Biochemist: The target is a bacterial 2-iminobutanoate/2-iminopropanoate deaminase, with this sequence: MKIIDTKNAPKPIGPYSQAIQFDNFLITSGQIPIDVKSGKIPENIDDQTYTVLKNIKYILKKANYEVTDIIKITIFTVDLKKIQIINQIYEKFFFTNKAYFPTRSCVEVQALPKNVQIEMEAIAYKK

The starting design is a 65-residue minibinder: DEEVYRKLEEFRLKSKTMAEKSEGAKRIFRQQVEDLRKLAKKMKDPDERAEVLDDLTYFEKFSKN

Here is the predicted structure of the unmutated complex.
Amino acid sequence: MKIIDTKNAPKPIGPYSQAIQFDNFLITSGQIPIDVKSGKIPENIDDQTYTVLKNIKYILKKANYEVTDIIKITIFTVDLKKIQIINQIYEKFFFTNKAYFPTRSCVEVQALPKNVQIEMEAIAYKK
Amino acid sequence: DEEVYRKLEEFRLKSKTMAEKSEGAKRIFRQQVEDLRKLAKKMKDPDERAEVLDDLTYFEKFSKN
């Protein structure tokens, strides 16, 4: 079991690891849309969605995984009515990373850390 | 590089409406993205360079439908 930690994604804001790798699997904690360079959270859900996906990508890169290795994404959002906007960004992200869509769950929640609109976690696998 | 990040933010904002623009405007945007890509490839920090190049590739996709 290997703990993954990179400066290219937000530092944990609580008692958790960015990701853990064991055997051929890598599992990330839920990522929120903090932009690492600025330390800021984008206001709009479209920018938040992209920022979350970028944070996941760079955690995977630290462990030598690619976006193409993602097999499951779970999406937590405070506003499921905006799913079309989320899907637009999500689709373009996987397309630009030359990846098929992983399996996915998406649920609405009452609140998320730091009052963000979206949080995602990922499971990745490679031989 | 300050100038790279300033232009990157400009391109992020432009990309949001690019699908609605004329083909001429889209071609100009794509050329501007390519010019910034060439500048970004000269950045010293490899992690920052990779992130900027990723962002530019993502923003450009909004001009290609």

How does it sit on the target?

Structural biologist: The structures here are predicted, and every verdict on binding is computed from them, not measured. The binder's helix 3 makes most of the contact. Its D47 hydrogen-bonds to target N8, while its E51, D54 and D55 form salt bridges with target K54 or K57. Farther along, binder Y58 rests against target Y50, K92 and F93. From helix 1, Y5 meets target K37, and R12 and K16 face the target's acidic D46 and D47. I'll call the best design so far the incumbent.

Biochemist: Does the K61S variant enhance binding to the target?

Structural biologist: Yes, predicted binding is greatly enhanced. The binder's lysine lies against target F95 and T96, whereas the serine makes a hydrogen bond to target K92 involving the backbone. A smaller residue may let this end of helix 3 settle more comfortably. K61S is carried forward.

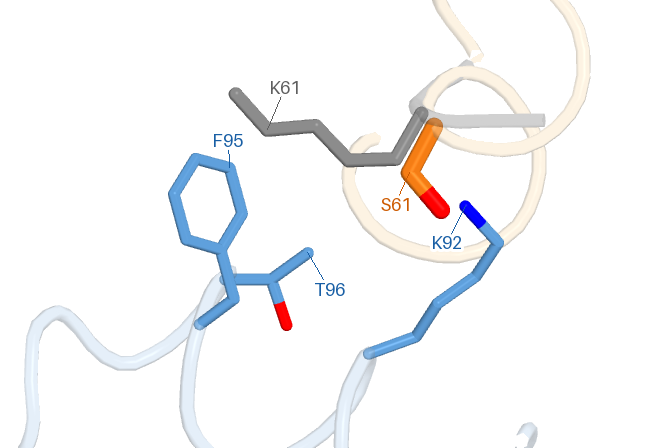
The K61S change near target K92, F95 and T96, with the old side chain gray, the new one orange and target residues blue. These views use one predicted model apiece and draw its polar contacts as dashes; only those that persist from model to model count as bonds in the text.

Biochemist: Pick the word for binding with T57D/Y58L: stronger or weaker?

Structural biologist: Neither; it is predicted to be about equal. Binder position 57 touches target T96 either way. Leucine at 58 keeps the tyrosine's contacts with target Y50 and K92 but loses I89, while binder D55 gains contact with target Y50. Losses and gains may balance, and the incumbent stays.

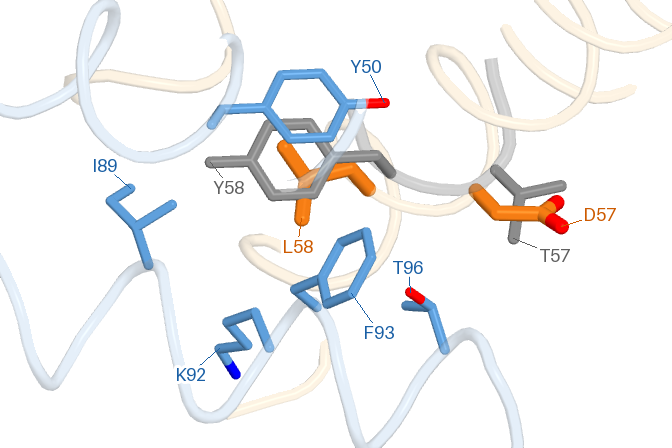
T57D/Y58L beside target Y50, I89, K92, F93 and T96.

Biochemist: Is the binder improved by Y5Q/D55Q?

Structural biologist: It appears not; predicted binding worsens sharply. Glutamine at 5 only grazes target K37, where the tyrosine leans on it. Glutamine at 55 still touches target Y50 but gives up the hydrogen bond to it and the salt bridge to target K54. A new bridge from binder E51 to target K37 doesn't compensate. This trial can't divide the blame between the changes.

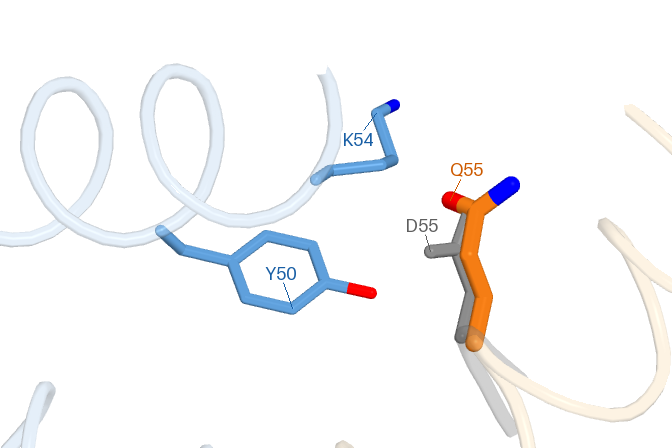
D55Q with target Y50 and K54.

Biochemist: In which direction does D55W shift affinity?

Structural biologist: Downward; predicted affinity drops a long way. The variant has no reliable placement on the target, so its contacts can't be read. Presumably a bulky, neutral ring is a poor substitute for a small carboxylate that links target Y50 and K54.

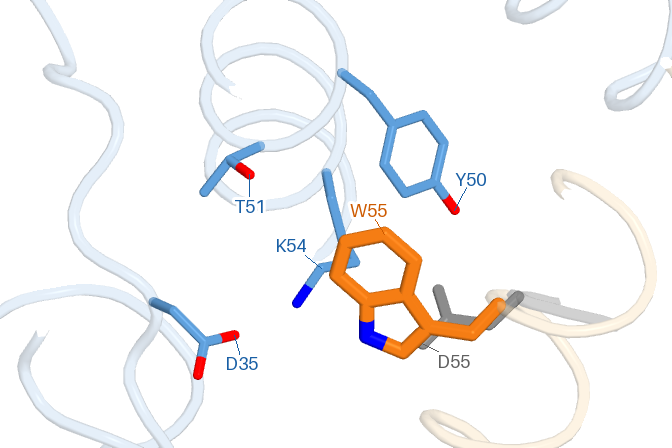
D55W among target D35, Y50, T51 and K54.

Biochemist: Is binding worse or better with Y58F in the binder?

Structural biologist: Better, by the prediction. Phenylalanine keeps the contacts with target Y50, I89 and K92 and adds F93, which the incumbent's tyrosine misses. Binder D55 also nestles against target Y50. Removing the hydroxyl probably suits this largely nonpolar patch, since burying a polar group is costly without a partner. Y58F joins K61S in the incumbent.

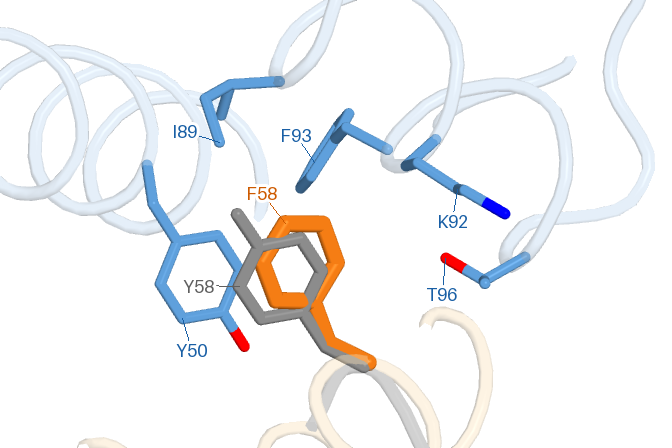
Y58F with target Y50, I89, K92, F93 and T96.

Biochemist: Would F58T tighten or loosen the grip on the target?

Structural biologist: It is expected to loosen it severely. The phenylalanine spans target Y50, I89, K92 and F93, but with threonine no dependable arrangement emerges. Threonine is probably too short and polar to cover that patch.

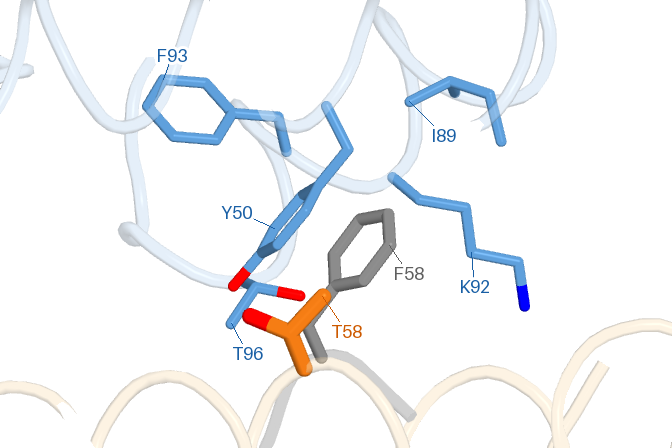
F58T near target Y50, I89, K92 and F93.

Biochemist: Does D55L enhance binding?

Structural biologist: No, it greatly reduces predicted binding. Leucine touches target Y50 but can neither hydrogen-bond to it nor pair with target K54. Binder D47 also loses its packing against target N8. Leucine is shaped much like aspartate, which suggests that the carboxylate's chemistry is what matters.

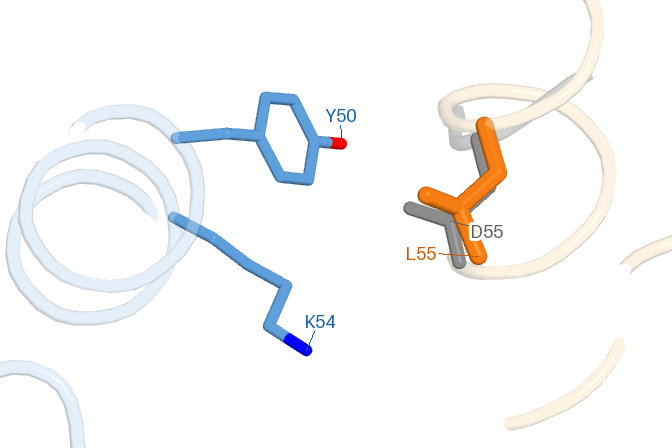
D55L beside target Y50 and K54.

Biochemist: Stronger or weaker with F58M?

Structural biologist: Neither; modelled binding is about equal. Methionine reaches target Y50, I89, K92 and F93 just as the ring does, and binder F62 picks up target I89. A long, flexible, nonpolar chain can apparently do the job without being aromatic. The incumbent keeps F58.

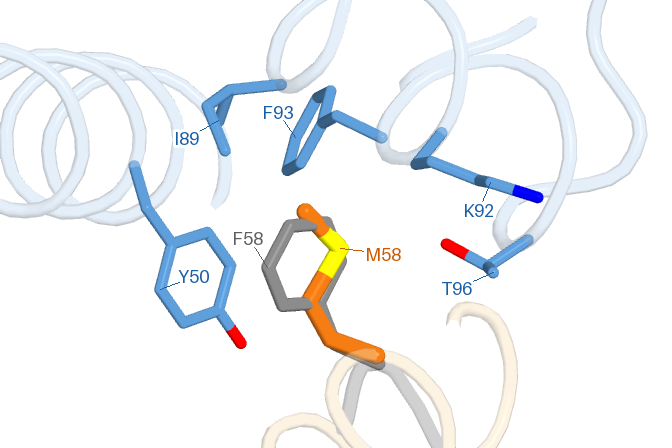
F58M among target Y50, I89, K92 and F93.

Biochemist: Is the binder improved by F62L?

Structural biologist: It appears not; computed binding worsens. Both side chains lie against target K92, so the contacts alone don't explain the difference.

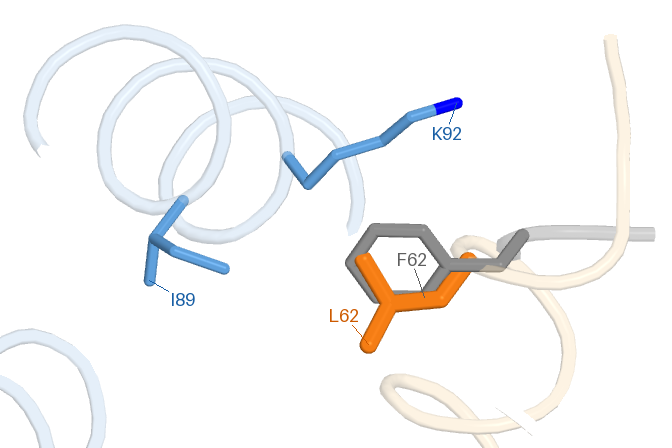
F62L with target I89 and K92.

Biochemist: Predict which way E51F/F62Q moves affinity.

Structural biologist: Downward; affinity is expected to drop. Phenylalanine at 51 trades the salt bridge with target K54 for packing against target K37, K54 and Y58, and binder positions 50 and 51 gain backbone hydrogen bonds with that tyrosine. Meanwhile, glutamine at 62 only skims target I89 and K92. Given F62L, losing that ring may contribute, but neither change is isolated.

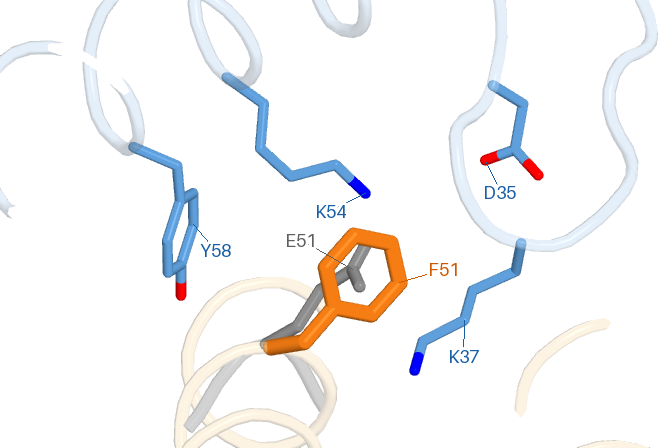
E51F among target D35, K37, K54 and Y58.

Biochemist: Is binding worse or better with K16R/D55F?

Structural biologist: Far worse in the prediction, and the new arrangement is too uncertain to interpret. In the incumbent, K16 pairs with target D46 and D47, and D55 holds target Y50 and K54. Arginine preserves the charge, and the earlier replacements of D55 all fare badly, so D55F is the likelier culprit, though K16R isn't cleared.

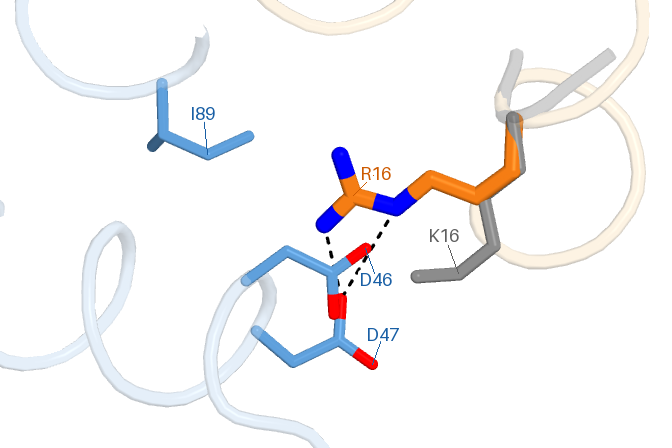
K16R near target D46, D47 and I89.

Biochemist: Would D54L tighten or loosen the grip?

Structural biologist: Loosen it considerably, as modelled. The aspartate forms a salt bridge with target K57 and a hydrogen bond with target Y58. Leucine merely lies against target K54 and K57, and nonpolar contact with those lysines seems a poor exchange for the polar links.

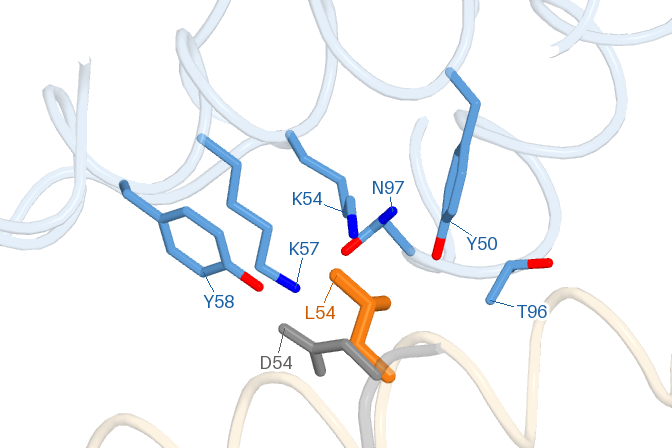
D54L with target Y50, K54, K57 and Y58.

Biochemist: Does F58V enhance binding?

Structural biologist: No, predicted binding falls steeply, and the binder can't be placed with confidence. Valine is nonpolar, so greasiness alone seems insufficient. Like threonine, it is short and branches next to the backbone, which may both strain the helix and leave target Y50, I89 and F93 uncovered.

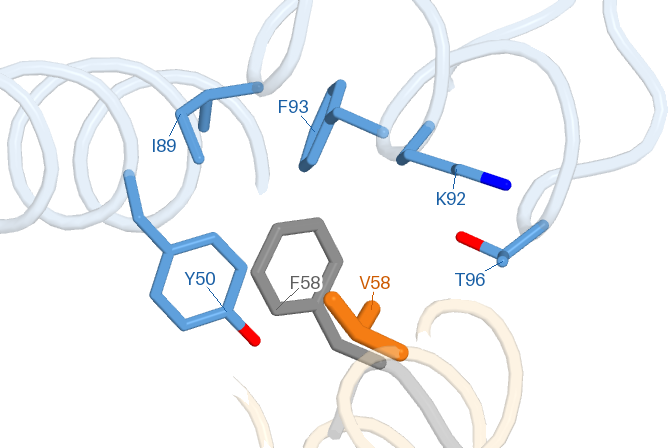
F58V beside target Y50, I89, K92 and F93.

Biochemist: Which word fits D54F/F58W, stronger or weaker?

Structural biologist: Much weaker, by computation. Tryptophan retains the target partners of binder F58. Phenylalanine at 54 spreads over target Y50, K57, F93, T96 and N97, but forfeits the aspartate's polar links to target K57 and Y58. Binder D55 and T57 lose some packing too. D54L points toward the lost aspartate as a cause, although tryptophan's bulk could also matter.

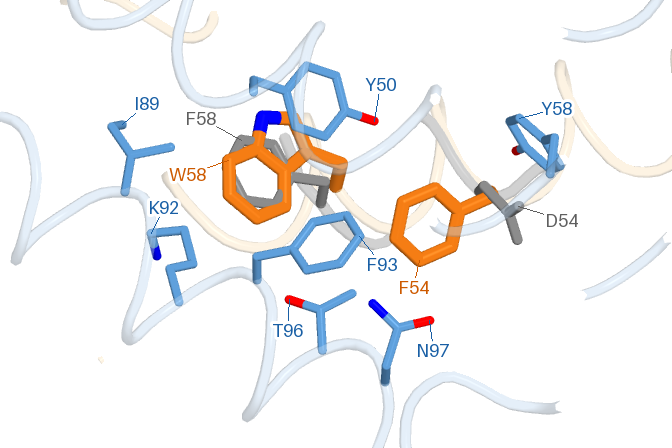
D54F/F58W among target Y50, Y58, I89, K92, F93, T96 and N97.

Biochemist: Is the binder improved by A50M/E51M?

Structural biologist: It appears so; predicted binding strengthens. Alanine at 50 hardly reaches target K61, whereas methionine lies against both K61 and Y58 of the target. Methionine at 51 touches target N8 and Y58, giving up the salt bridge to target K54 but also removing a negative charge near target D35. Better cover of the tyrosine and less repulsion could each help, so the credit goes to the pair. Binder T57 eases away from target T96. Both methionines enter the incumbent.

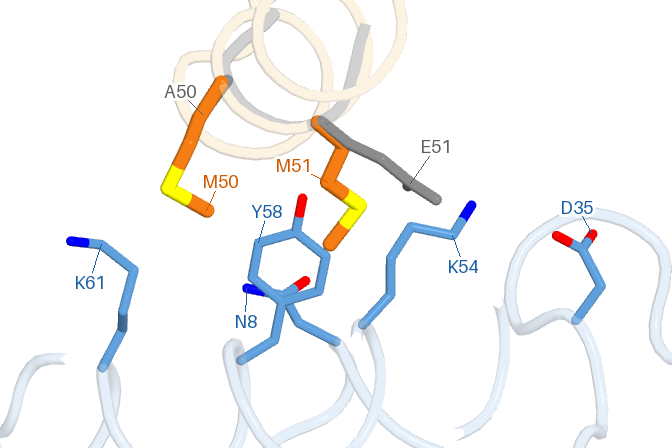
A50M/E51M with target N8, D35, K54, Y58 and K61.

Biochemist: In which direction does D55Q alone shift affinity?

Structural biologist: Downward; predicted affinity drops. Glutamine stays against target Y50 and K54, but without the hydrogen bond or salt bridge, so even a polar amide seems unable to replace the carboxylate. The loss is milder than with Y5Q/D55Q, but the incumbent differs, so I can't assign that gap to Y5Q.

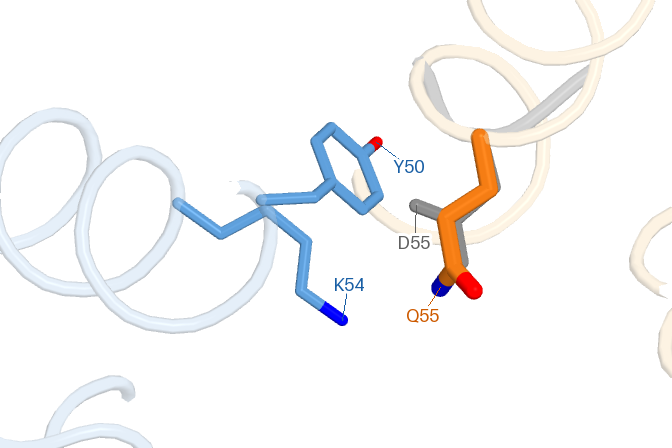
D55Q next to target Y50 and K54.

Biochemist: Is binding worse or better with F11L?

Structural biologist: Neither; it is essentially unchanged in the prediction. Neither residue at this helix 1 position keeps up contact with the target. Binder E48 gains a salt bridge to target K37, and binder F62 meets target I89, without evident benefit. F11 stays.

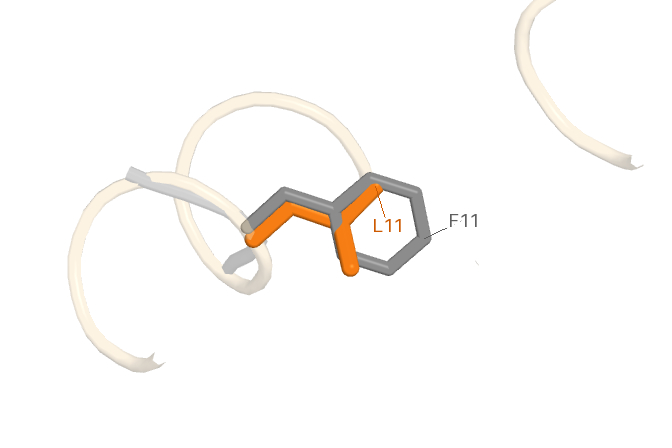
F11L on the binder, with no target residue near enough to draw.

Biochemist: Would T57S tighten or loosen the grip?

Structural biologist: Neither, as modelled. Threonine and serine both just brush target T96, so the lost methyl group probably does little at the interface. The incumbent stands.

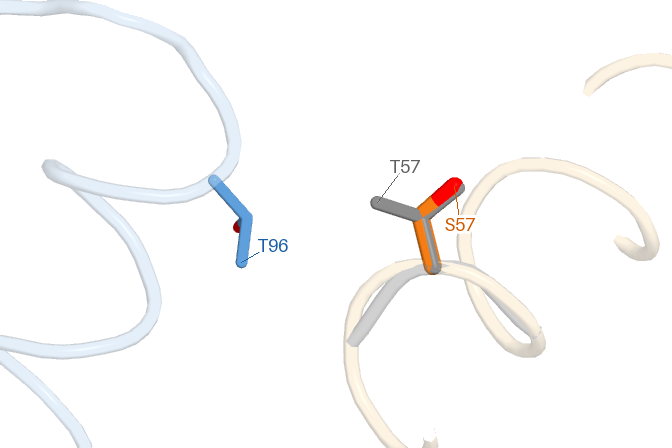
T57S beside target T96.

Biochemist: Does T57A enhance binding?

Structural biologist: No, predicted binding is about the same. Alanine has the same glancing contact with target T96, suggesting that the hydroxyl is dispensable too. The change isn't kept.

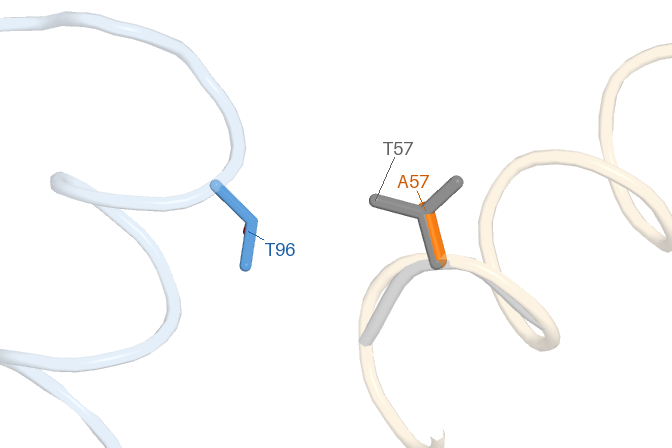
T57A beside target T96.

Biochemist: Which design comes out best overall?

Structural biologist: The one carrying A50M/E51M/Y58F/K61S, which is predicted to bind far better than the start and has a confidently modelled interface. Its sequence is: DEEVYRKLEEFRLKSKTMAEKSEGAKRIFRQQVEDLRKLAKKMKDPDERMMVLDDLTFFESFSKN

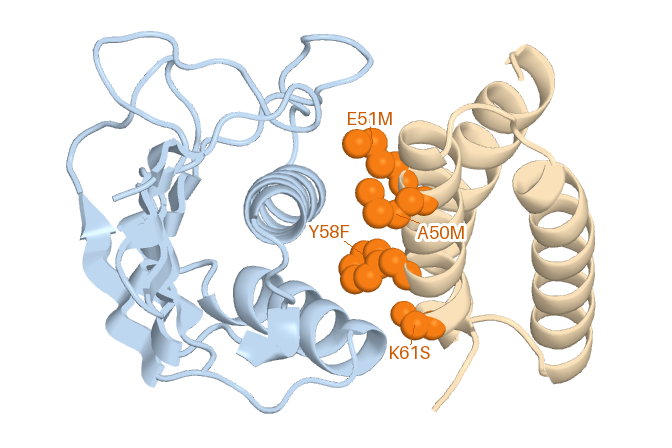
The whole final complex, with the target pale blue, the binder pale orange and side chains that differ from the start as orange spheres.

Biochemist: So what does this target want from a binder?

Structural biologist: The predictions favor a helix with an acidic center flanked by nonpolar side chains. At the center, they favor aspartate at binder 54, for target K57 and Y58, and at 55, for target Y50 and K54. On one side, binder 58 does best with phenylalanine or methionine reaching target Y50, I89, K92 and F93. Nearby, serine is preferred to lysine at binder 61, and phenylalanine to leucine at 62. On the other side, methionines at binder 50 and 51 together cover target Y58.

On helix 1, the best design retains Y5 against target K37, and R12 and K16 against the target's acidic patch, though no trial isolates their worth. Binder positions 11 and 57 tolerate the changes tried. The predictions argue against short, branched residues at 58, and against trading either central aspartate for a neutral side chain, even one that touches more of the target.